SpoVG minibinder, replacement by replacement

The target is the putative septation protein SpoVG, from Bacteria.

Target sequence: MEITDVKVRKIMSEGRLRAVVSVTIDDMLAVHDIKVVQGDERLFVAMPSRKDENGVFRDIVHPISASARKLFEENVIEAYERQLAILEAEEANENVEEAEEA

Starting binder, a 90-residue minibinder: SFIEDFIKRLAKEADQYPNMSDDEFDKYFFKKLERALKRLKEEAENSGMSAEEYEQELSKLRTAFFNFYVEIQEELRERRRRREERRRNQ

Structure prediction before any mutation:
């Protein structure tokens, strides 16, 4: 199994939800609605889920081994941090441009 | 199950405190998550749960919790907006 693409669909500016991400596996299967979440000490990944008849959300897809989980989380979080750094650089550049024009 | 019972208890607690601010809600419920994670680890060790089973249960717990968190936080925010609108229109 190879993660062949990670797309950061949306990055949130505030709160515990940091990003919504899509992953492509083996160029064959896309998984949407993966969430990057800020826990108290670390980021973690919440998998796509559906609310069951008892009102409890349950994963509809998840890694089934510790190694697959580690691979999945590392790829998703790395893509998020990369995209966040790009957006922060763009915002800093815009602020400099505004100050120069004033 | 452990996760199902945990989420049901959290839902009851959220119903009891409908006026929590965002900050109070965040601190309260993430503290509950930390306690649940500790309990899951202890139960896994006591029951001889495999590393694979433990990792799967961790993922399920975190996902169920966070989706609950988002859902209830939005409900509380919506209730605050409706209260402010009623106050303004009176």
């Amino acid at each position: 199994m190879e993660i062949t693409d990670v797309k950061v669909r949306k990055i949130m500016s505030e709160g515990r939800l940091r990003a919504v991400v899509s992953v492509t596996i083996d160029d064959m299967l896309a998984v949407h609605d993966i969430k990057v979440v800020q826990g108290d000490e670390r980021l973690f990944v919440a998998m796509p889920s559906r609310k069951d008849e008892n009102g409890v959300f349950r994963d509809i897809v998840h890694p089934i081994s510790a190694s697959a989980r580690k691979l999945f989380e590392e790829n998703v979080i790395e893509a998020y941090e990369r995209q966040l750094a790009i957006l922060e650089a763009e915002e800093a550049n815009e602020n400099v441009e505004e100050a120069e024009e004033a | 199950s452990f996760i199902e019972d945990f989420i049901k208890r959290l839902a009851k607690e959220a119903d009891q405190y409908p006026n929590m601010s965002d900050d109070e809600f965040d601190k309260y419920f993430f503290k509950k998550l930390e306690r649940a994670l500790k309990r899951l680890k202890e139960e896994a060790e006591n029951s001889g749960m495999s590393a694979e089973e433990y990792e799967q249960e961790l993922s399920k717990l975190r996902t169920a919790f966070f989706n609950f968190y988002v859902e209830i936080q939005e409900e509380l925010r919506e209730r605050r907006r409706r209260r402010e609108e009623r106050r303004r229109n009176q």

Nobody has measured binding for any of these designs; the structures and the verdicts on affinity alike are computed predictions.

1. The model suggests that F30S + F66L leaves affinity for the target far lower than before. In the starting design, F30 on helix 2 lies against the target's R16, while F66 on helix 3 covers the target's R16, L17, K35 and V37. With both replaced, the model can't settle on a binding pose, so there are no new contacts to read. Each replacement gives up an aromatic ring for something smaller, and that lost surface is a likely cause, though the round can't say which position matters more. The starting design stays the working design.

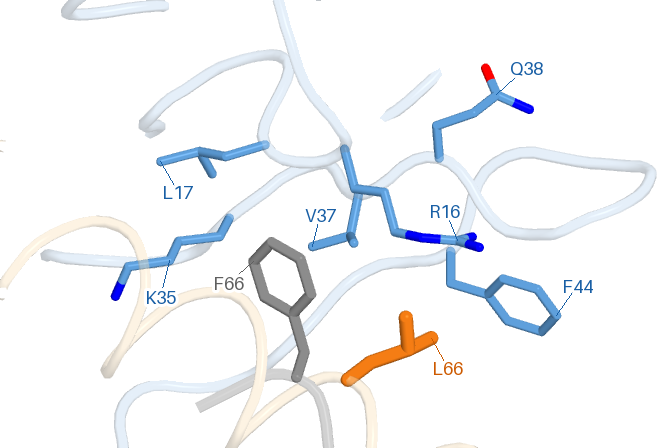
Close-up of F66L, with the old side chain in gray, the new one in orange and the target's R16, L17, K35, V37, Q38 and F44 in blue. In every panel, a dashed line is a polar contact in that particular model; only those that persist from model to model count as bonds in the text.

2. In silico, N67H should raise affinity for the target. N67, on helix 3, hydrogen-bonds to the target's K35 and S49 and sits against its F57. H67 trades those hydrogen bonds for one to the backbone of the target's M47, and rests against both S49 and F57. My inference is that an aromatic ring suits the spot beside F57 better than a small amide does. Elsewhere, the binder's E34 moves up against the target's D40 and near its E41, which is not an obvious benefit between acids. N67H joins the working design.

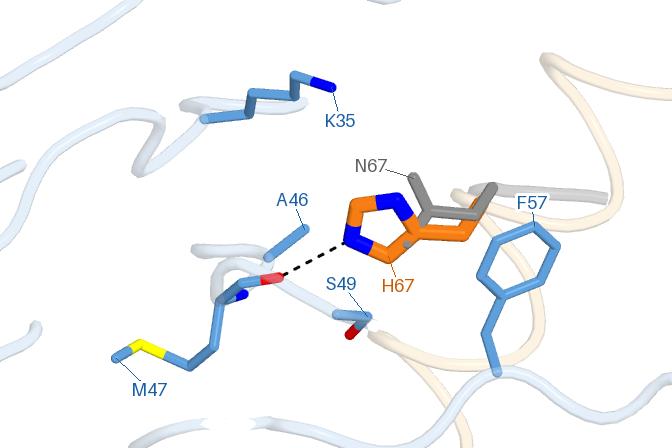
Close-up of N67H, with the target's K35, A46, M47, S49 and F57 drawn.

3. The binder is changed by F30A + E52L. What follows for binding is, by prediction, severe impairment. F30 was touching the target's R16 and G39. E52, on helix 3, was touching S65 and A66, hydrogen-bonding to the backbone of A66 and forming a salt bridge with R69, all on the target. The variant has no pose the model trusts, so what A30 and L52 do is unknown. Losing the ring at 30 and the negative charge at 52 could each hurt, and the round doesn't separate them. The working design is unchanged.

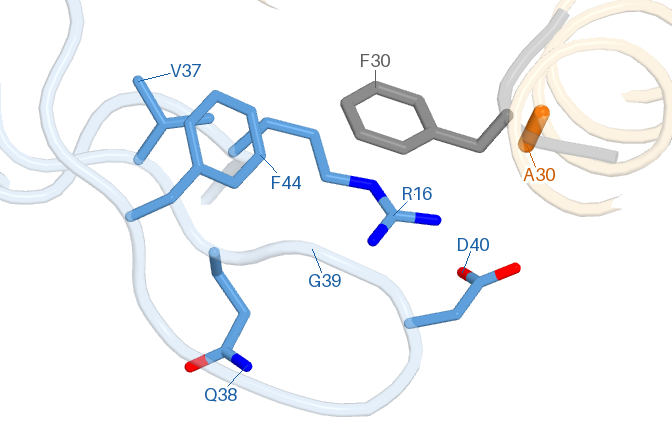
Close-up of F30A, laid onto the earlier design's pose, with the target's R16, V37, Q38, G39, D40 and F44 drawn.

4. The model suggests that F30R + E52Y leaves affinity for the target lower than before. R30 now sits near the target's R16, positive beside positive, and Y52 finds no lasting contact where E52 had its salt bridge and hydrogen bond. The whole pose shifts: the binder's K8 reaches the target's N54 and F66 reaches G39 and F44, but E4 leaves V56 and E34 leaves D40. Repulsion between the two arginines is a reasonable suspect, with the loss at 52 equally open. Neither replacement is kept.

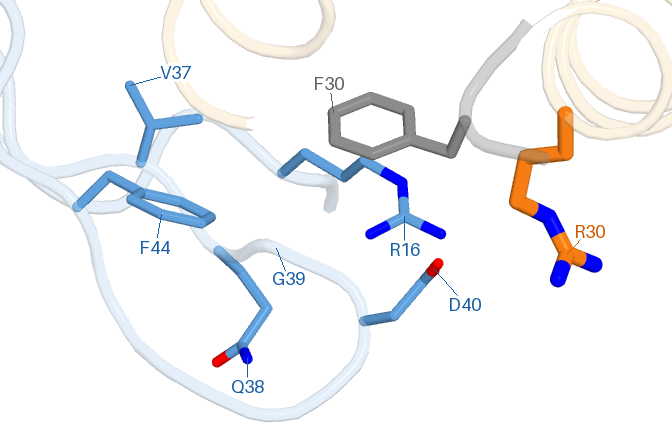
Close-up of F30R, with the target's R16, V37, Q38, G39, D40 and F44 drawn.

5. In silico, E4V + F66R should lower affinity for the target by a wide margin. E4, on helix 1, touches the target's V56. F66 in the working design lies against the target's L17, V37 and A46, a largely nonpolar patch. Once again no dependable pose comes out. Putting a charged arginine against that patch probably costs a good deal, but E4V came along with it and can't be cleared. The working design stands.

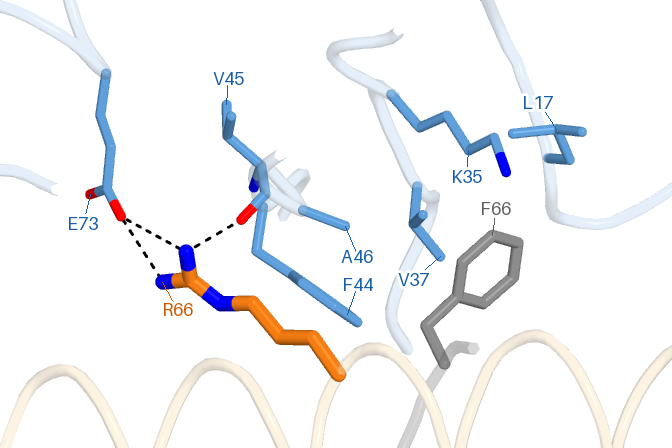
Close-up of F66R, with the target's L17, K35, V37, F44, V45, A46 and E73 drawn.

6. The binder is changed by E52D alone. What follows for binding is, by prediction, no real net effect. D52 still touches the target's S65 and still hydrogen-bonds to the backbone of A66, but its salt bridge with R69 is gone. The binder's E55, one helical turn along, picks up a salt bridge with that same R69 and a contact with A66. That handover may be why the shorter acid costs nothing. With no gain to bank, E52 stays.

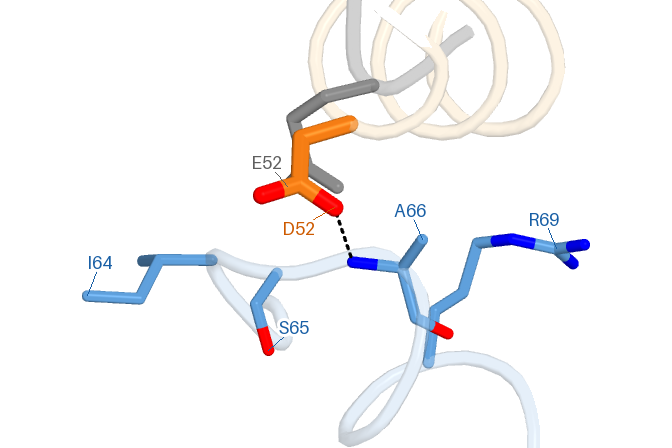
Close-up of E52D, with the target's I64, S65, A66 and R69 drawn.

7. The model suggests that K31E + E71D leaves affinity for the target lower than before. K31, on helix 2, only grazes the target's D40, and E31 has no lasting contact at all. On helix 3, D71 keeps everything E71 had: the salt bridge with the target's K51 and the contact with F57. The contacts therefore point more towards position 31, where a positive charge near an acid has become a negative one, but the pair was never split. Both replacements are dropped.

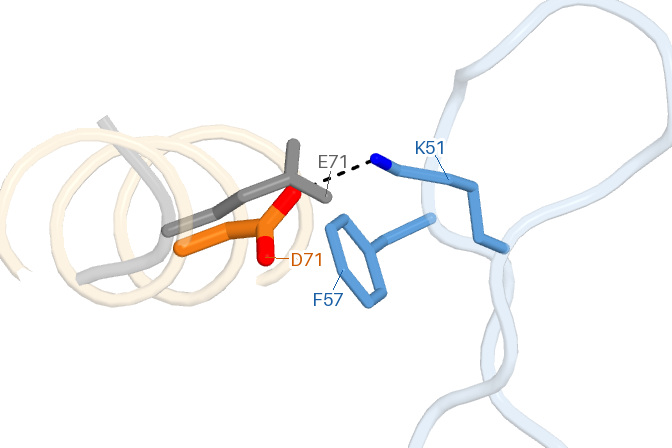
Close-up of E71D, with the target's K51 and F57 drawn.

8. In silico, E52D + F65M + R88H should lower affinity for the target sharply. D52 keeps only a faint contact with the target's A66. F65 and R88, both on helix 3, have no lasting contact with the target before or after. The binder's Q56 and S59 gain hydrogen bonds, to the backbone of I64 and to R69, while F30 leaves G39 and E34 leaves D40 and E41. E52D was neutral by itself in round 6, so the trouble seems to need the other two, and the contacts don't show how. The working design is unchanged.

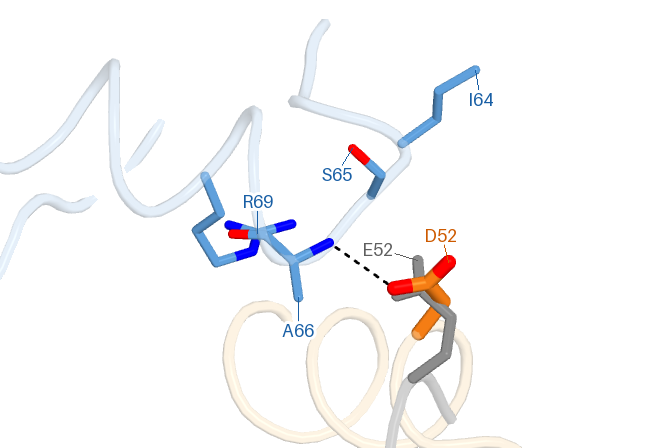
Close-up of E52D in this three-way variant, with the target's I64, S65, A66 and R69 drawn.

9. The binder is changed by S59D + F68L, both on helix 3. What follows for binding is, by prediction, marked impairment. That is awkward, because the local contacts look richer: the binder's new D59 forms a salt bridge with the target's R69, which S59 only brushed, and L68 sits more firmly against F57 than F68 did. Against that, F30 loses G39, E34 loses D40 and E52 loses S65. The contacts don't really account for so large a drop. Neither replacement is kept.

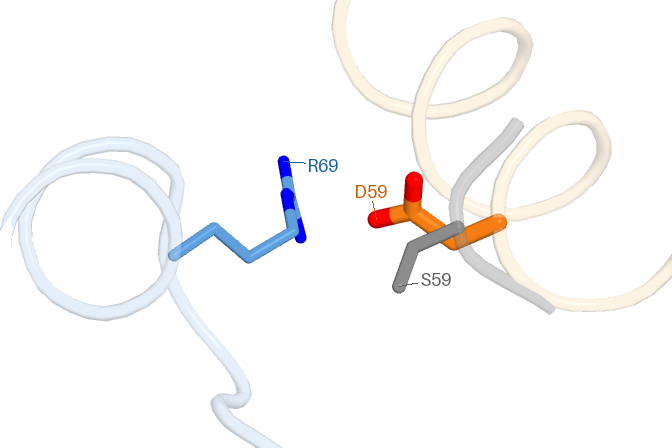
Close-up of S59D, with the target's R69 drawn.

10. The model suggests that E55N + R62K + F66Y leaves affinity for the target about where it was. All three are on helix 3. N55 hydrogen-bonds to the target's R69 and touches A66, where E55 was only grazing R69. K62 stays against F44, though its positive charge now sits near R69 instead of R42. Y66 keeps L17, V37 and A46 and adds K35. The swaps at 62 and 66 preserve charge and aromaticity, which may be why the trio is tolerated. None is carried forward.

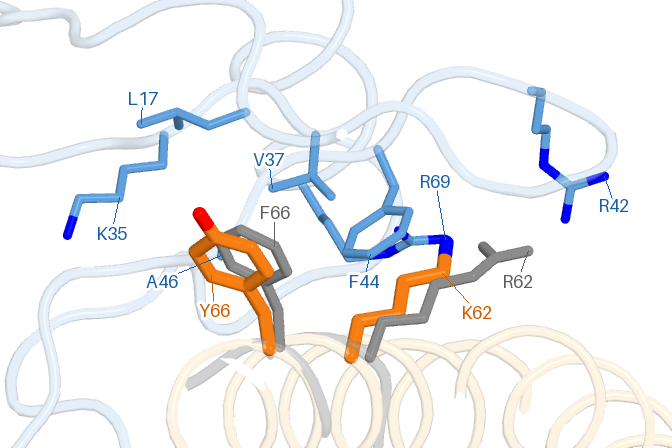
Close-up of F66Y and R62K, with the target's L17, K35, V37, R42, F44, A46 and R69 drawn.

11. In silico, E55L + Q56Y + V70M should raise affinity for the target. L55 makes only light contact with the target's A66 and R69. Y56 settles against H62 and R69, which Q56 merely brushed, and M70 reaches K35, where V70 touched nothing. F30 also gains V37, F66 and H67 gain K35, and T63 lets go of the target's D59. Larger side chains at 56 and 70 probably help by covering more surface, but the three were not tested apart. All of them enter the working design.

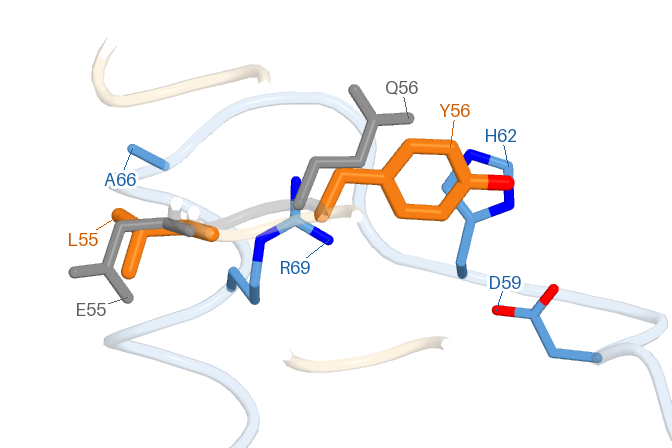
Close-up of Q56Y and E55L, with the target's D59, H62, A66 and R69 drawn.

12. The binder is changed by L55D + T63S. What follows for binding is, by prediction, enhancement. D55 forms a salt bridge with the target's R69 and touches A66. S63 gives up T63's contacts with M47, including a hydrogen bond to its backbone, and hydrogen-bonds to the target's D59 instead. The binder's S59 also gains R69, while F30 loses V37 and G39 and L33 loses F44. An acid facing an arginine is the simplest explanation, though T63S may share in it. Both join the working design.

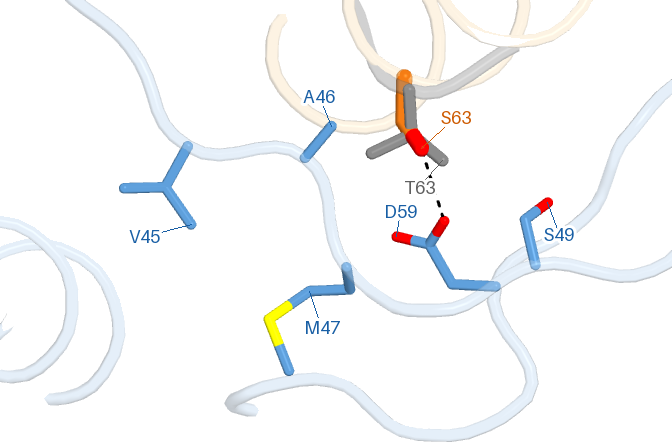
Close-up of T63S, with the target's V45, A46, M47, S49 and D59 drawn.

13. The model suggests that I7Y leaves affinity for the target lower than before. I7, on helix 1, sits against the target's V56; Y7 makes only light contact with K51 and G55. Further off, F66 gains K35, but M70 loses it and E34 loses D40. A bulky, partly polar ring seems to suit this spot less well than a compact nonpolar side chain. I7 stays.

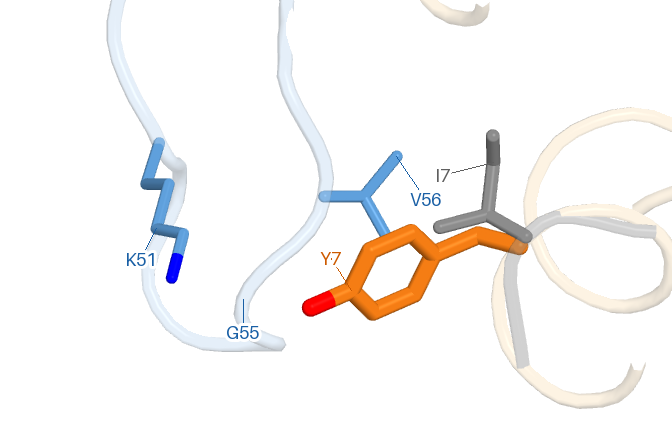
Close-up of I7Y, with the target's K51, G55 and V56 drawn.

14. In silico, S59G + R62M should lower affinity for the target by a wide margin. S59 hydrogen-bonds to the target's R69, and G59, with no side chain to offer, just skims it. M62 keeps R62's contact with F44 and removes a positive charge from beside the target's R42, which sounds like an improvement on paper. F66 also loses R16. The missing hydrogen bond at 59 is a plausible part of the cost, but the pair stays unresolved. The working design holds.

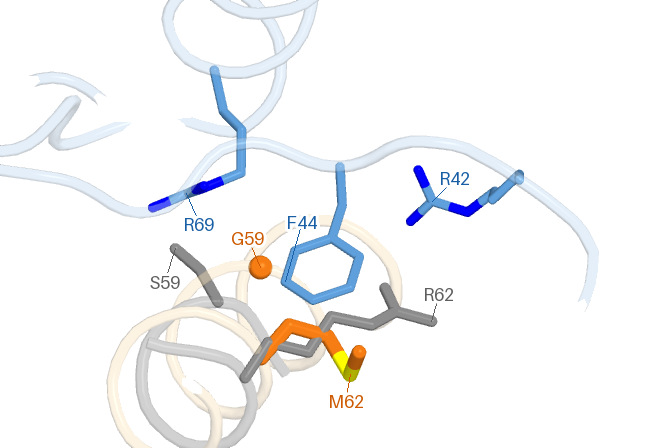
Close-up of R62M and S59G, with the target's R42, F44 and R69 drawn.

15. The binder is changed by E4I + R62Q + H67Q. What follows for binding is, by prediction, impairment. I4 still touches the target's N54 and V56 but loses E4's hydrogen bond to N54. Q62 stays against F44. Q67 keeps the hydrogen bond to the backbone of M47, adds one to S49 and still touches F57. S63 even gains A46 and a hydrogen bond to the backbone of M47. The lost polar contact at 4 and the lost ring at 67 are both candidates, and nothing here decides between them. All three are dropped.

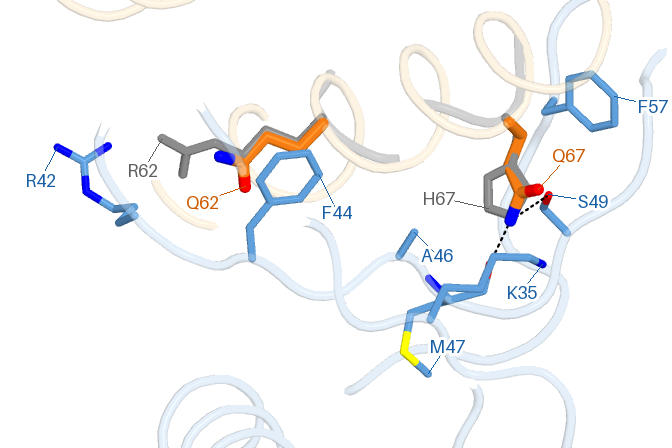
Close-up of H67Q and R62Q, with the target's K35, R42, F44, A46, M47, S49 and F57 drawn.

16. The model suggests that R86H leaves affinity for the target about where it was. Position 86, on helix 3, has no lasting contact with the target as either arginine or histidine, so a flat result is what you'd expect. R86 stays.

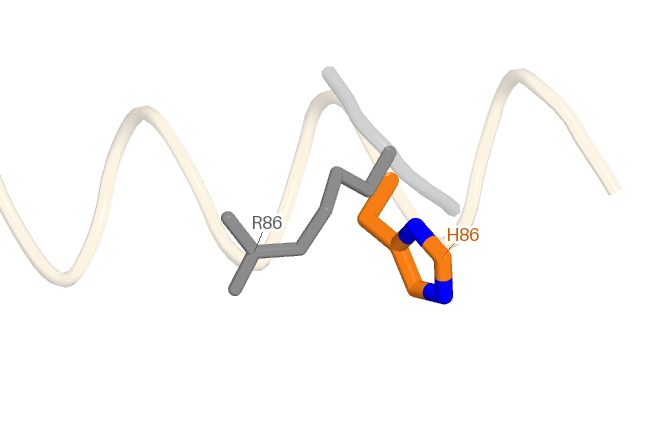
Close-up of R86H, with no target residue close enough to be drawn.

17. In silico, I7Y + L37I should lower affinity for the target severely. This time Y7 looks well placed, touching the target's G55, V56 and F57 and hydrogen-bonding to the backbone of G55. L37, on helix 2, has no lasting contact with the target, and nor does I37. Tyrosine at 7 was already unfavorable alone in round 13, but the contacts don't explain why this pair fares so much worse. Neither is kept.

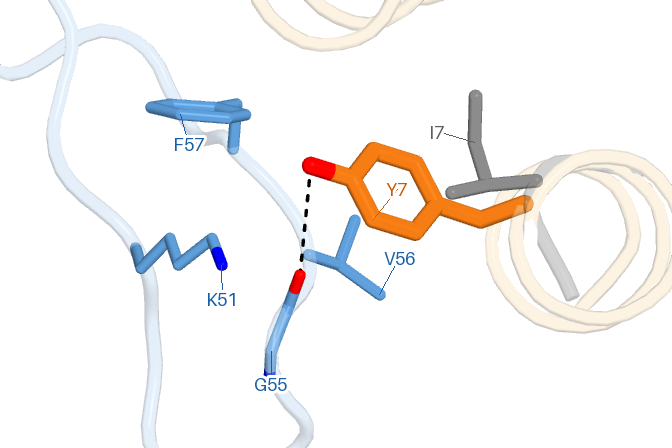
Close-up of I7Y in the paired variant, with the target's K51, G55, V56 and F57 drawn.

The best design overall is therefore the one from round 12. It carries E55D, Q56Y, T63S, N67H and V70M relative to the start, and its predicted affinity is far higher.

Final binder: SFIEDFIKRLAKEADQYPNMSDDEFDKYFFKKLERALKRLKEEAENSGMSAEEYDYELSKLRSAFFHFYMEIQEELRERRRRREERRRNQ

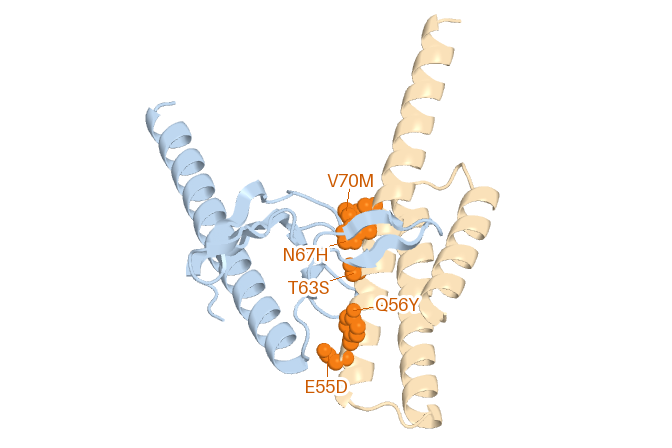
The whole final complex, with the target in pale blue, the binder in pale orange and the side chains that differ from the start as orange spheres.

So what does this target want? The predictions favor a helix 3 that carries most of the interface, with helices 1 and 2 supporting it.

Keep an aromatic at 66, against the target's L17 and V37. Tyrosine was tolerated there as part of a trio, while leucine and arginine both appeared in pairs that failed badly. Phenylalanine at 30, by the target's R16, also looks worth keeping: serine, alanine and arginine all came with losses, though never alone. At 67, histidine beside F57 has the clearest support, since it gained as a single replacement.

Around the target's R69, the predictions favor acids at 52 and 55. Aspartate does as well as glutamate at 52, and at 55 it arrived in a winning pair. Serine at 59 is the safer choice, as aspartate and glycine both came with large losses. Tyrosine at 56, methionine at 70 and serine at 63 came in with winning combinations, so their individual shares are unknown.

At 7, keep isoleucine against V56; tyrosine lost both times. At 4, glutamate can hydrogen-bond to N54, and its nonpolar replacements appeared only in losing sets. At 62, lysine was tolerated in company, while methionine and glutamine were in sets that lost.

What to avoid, on these predictions, is shrinking the aromatics, placing a positive charge near R16 or in the patch under F66, and trusting one new salt bridge to make a design better. Round 9 gained one and still fell a long way.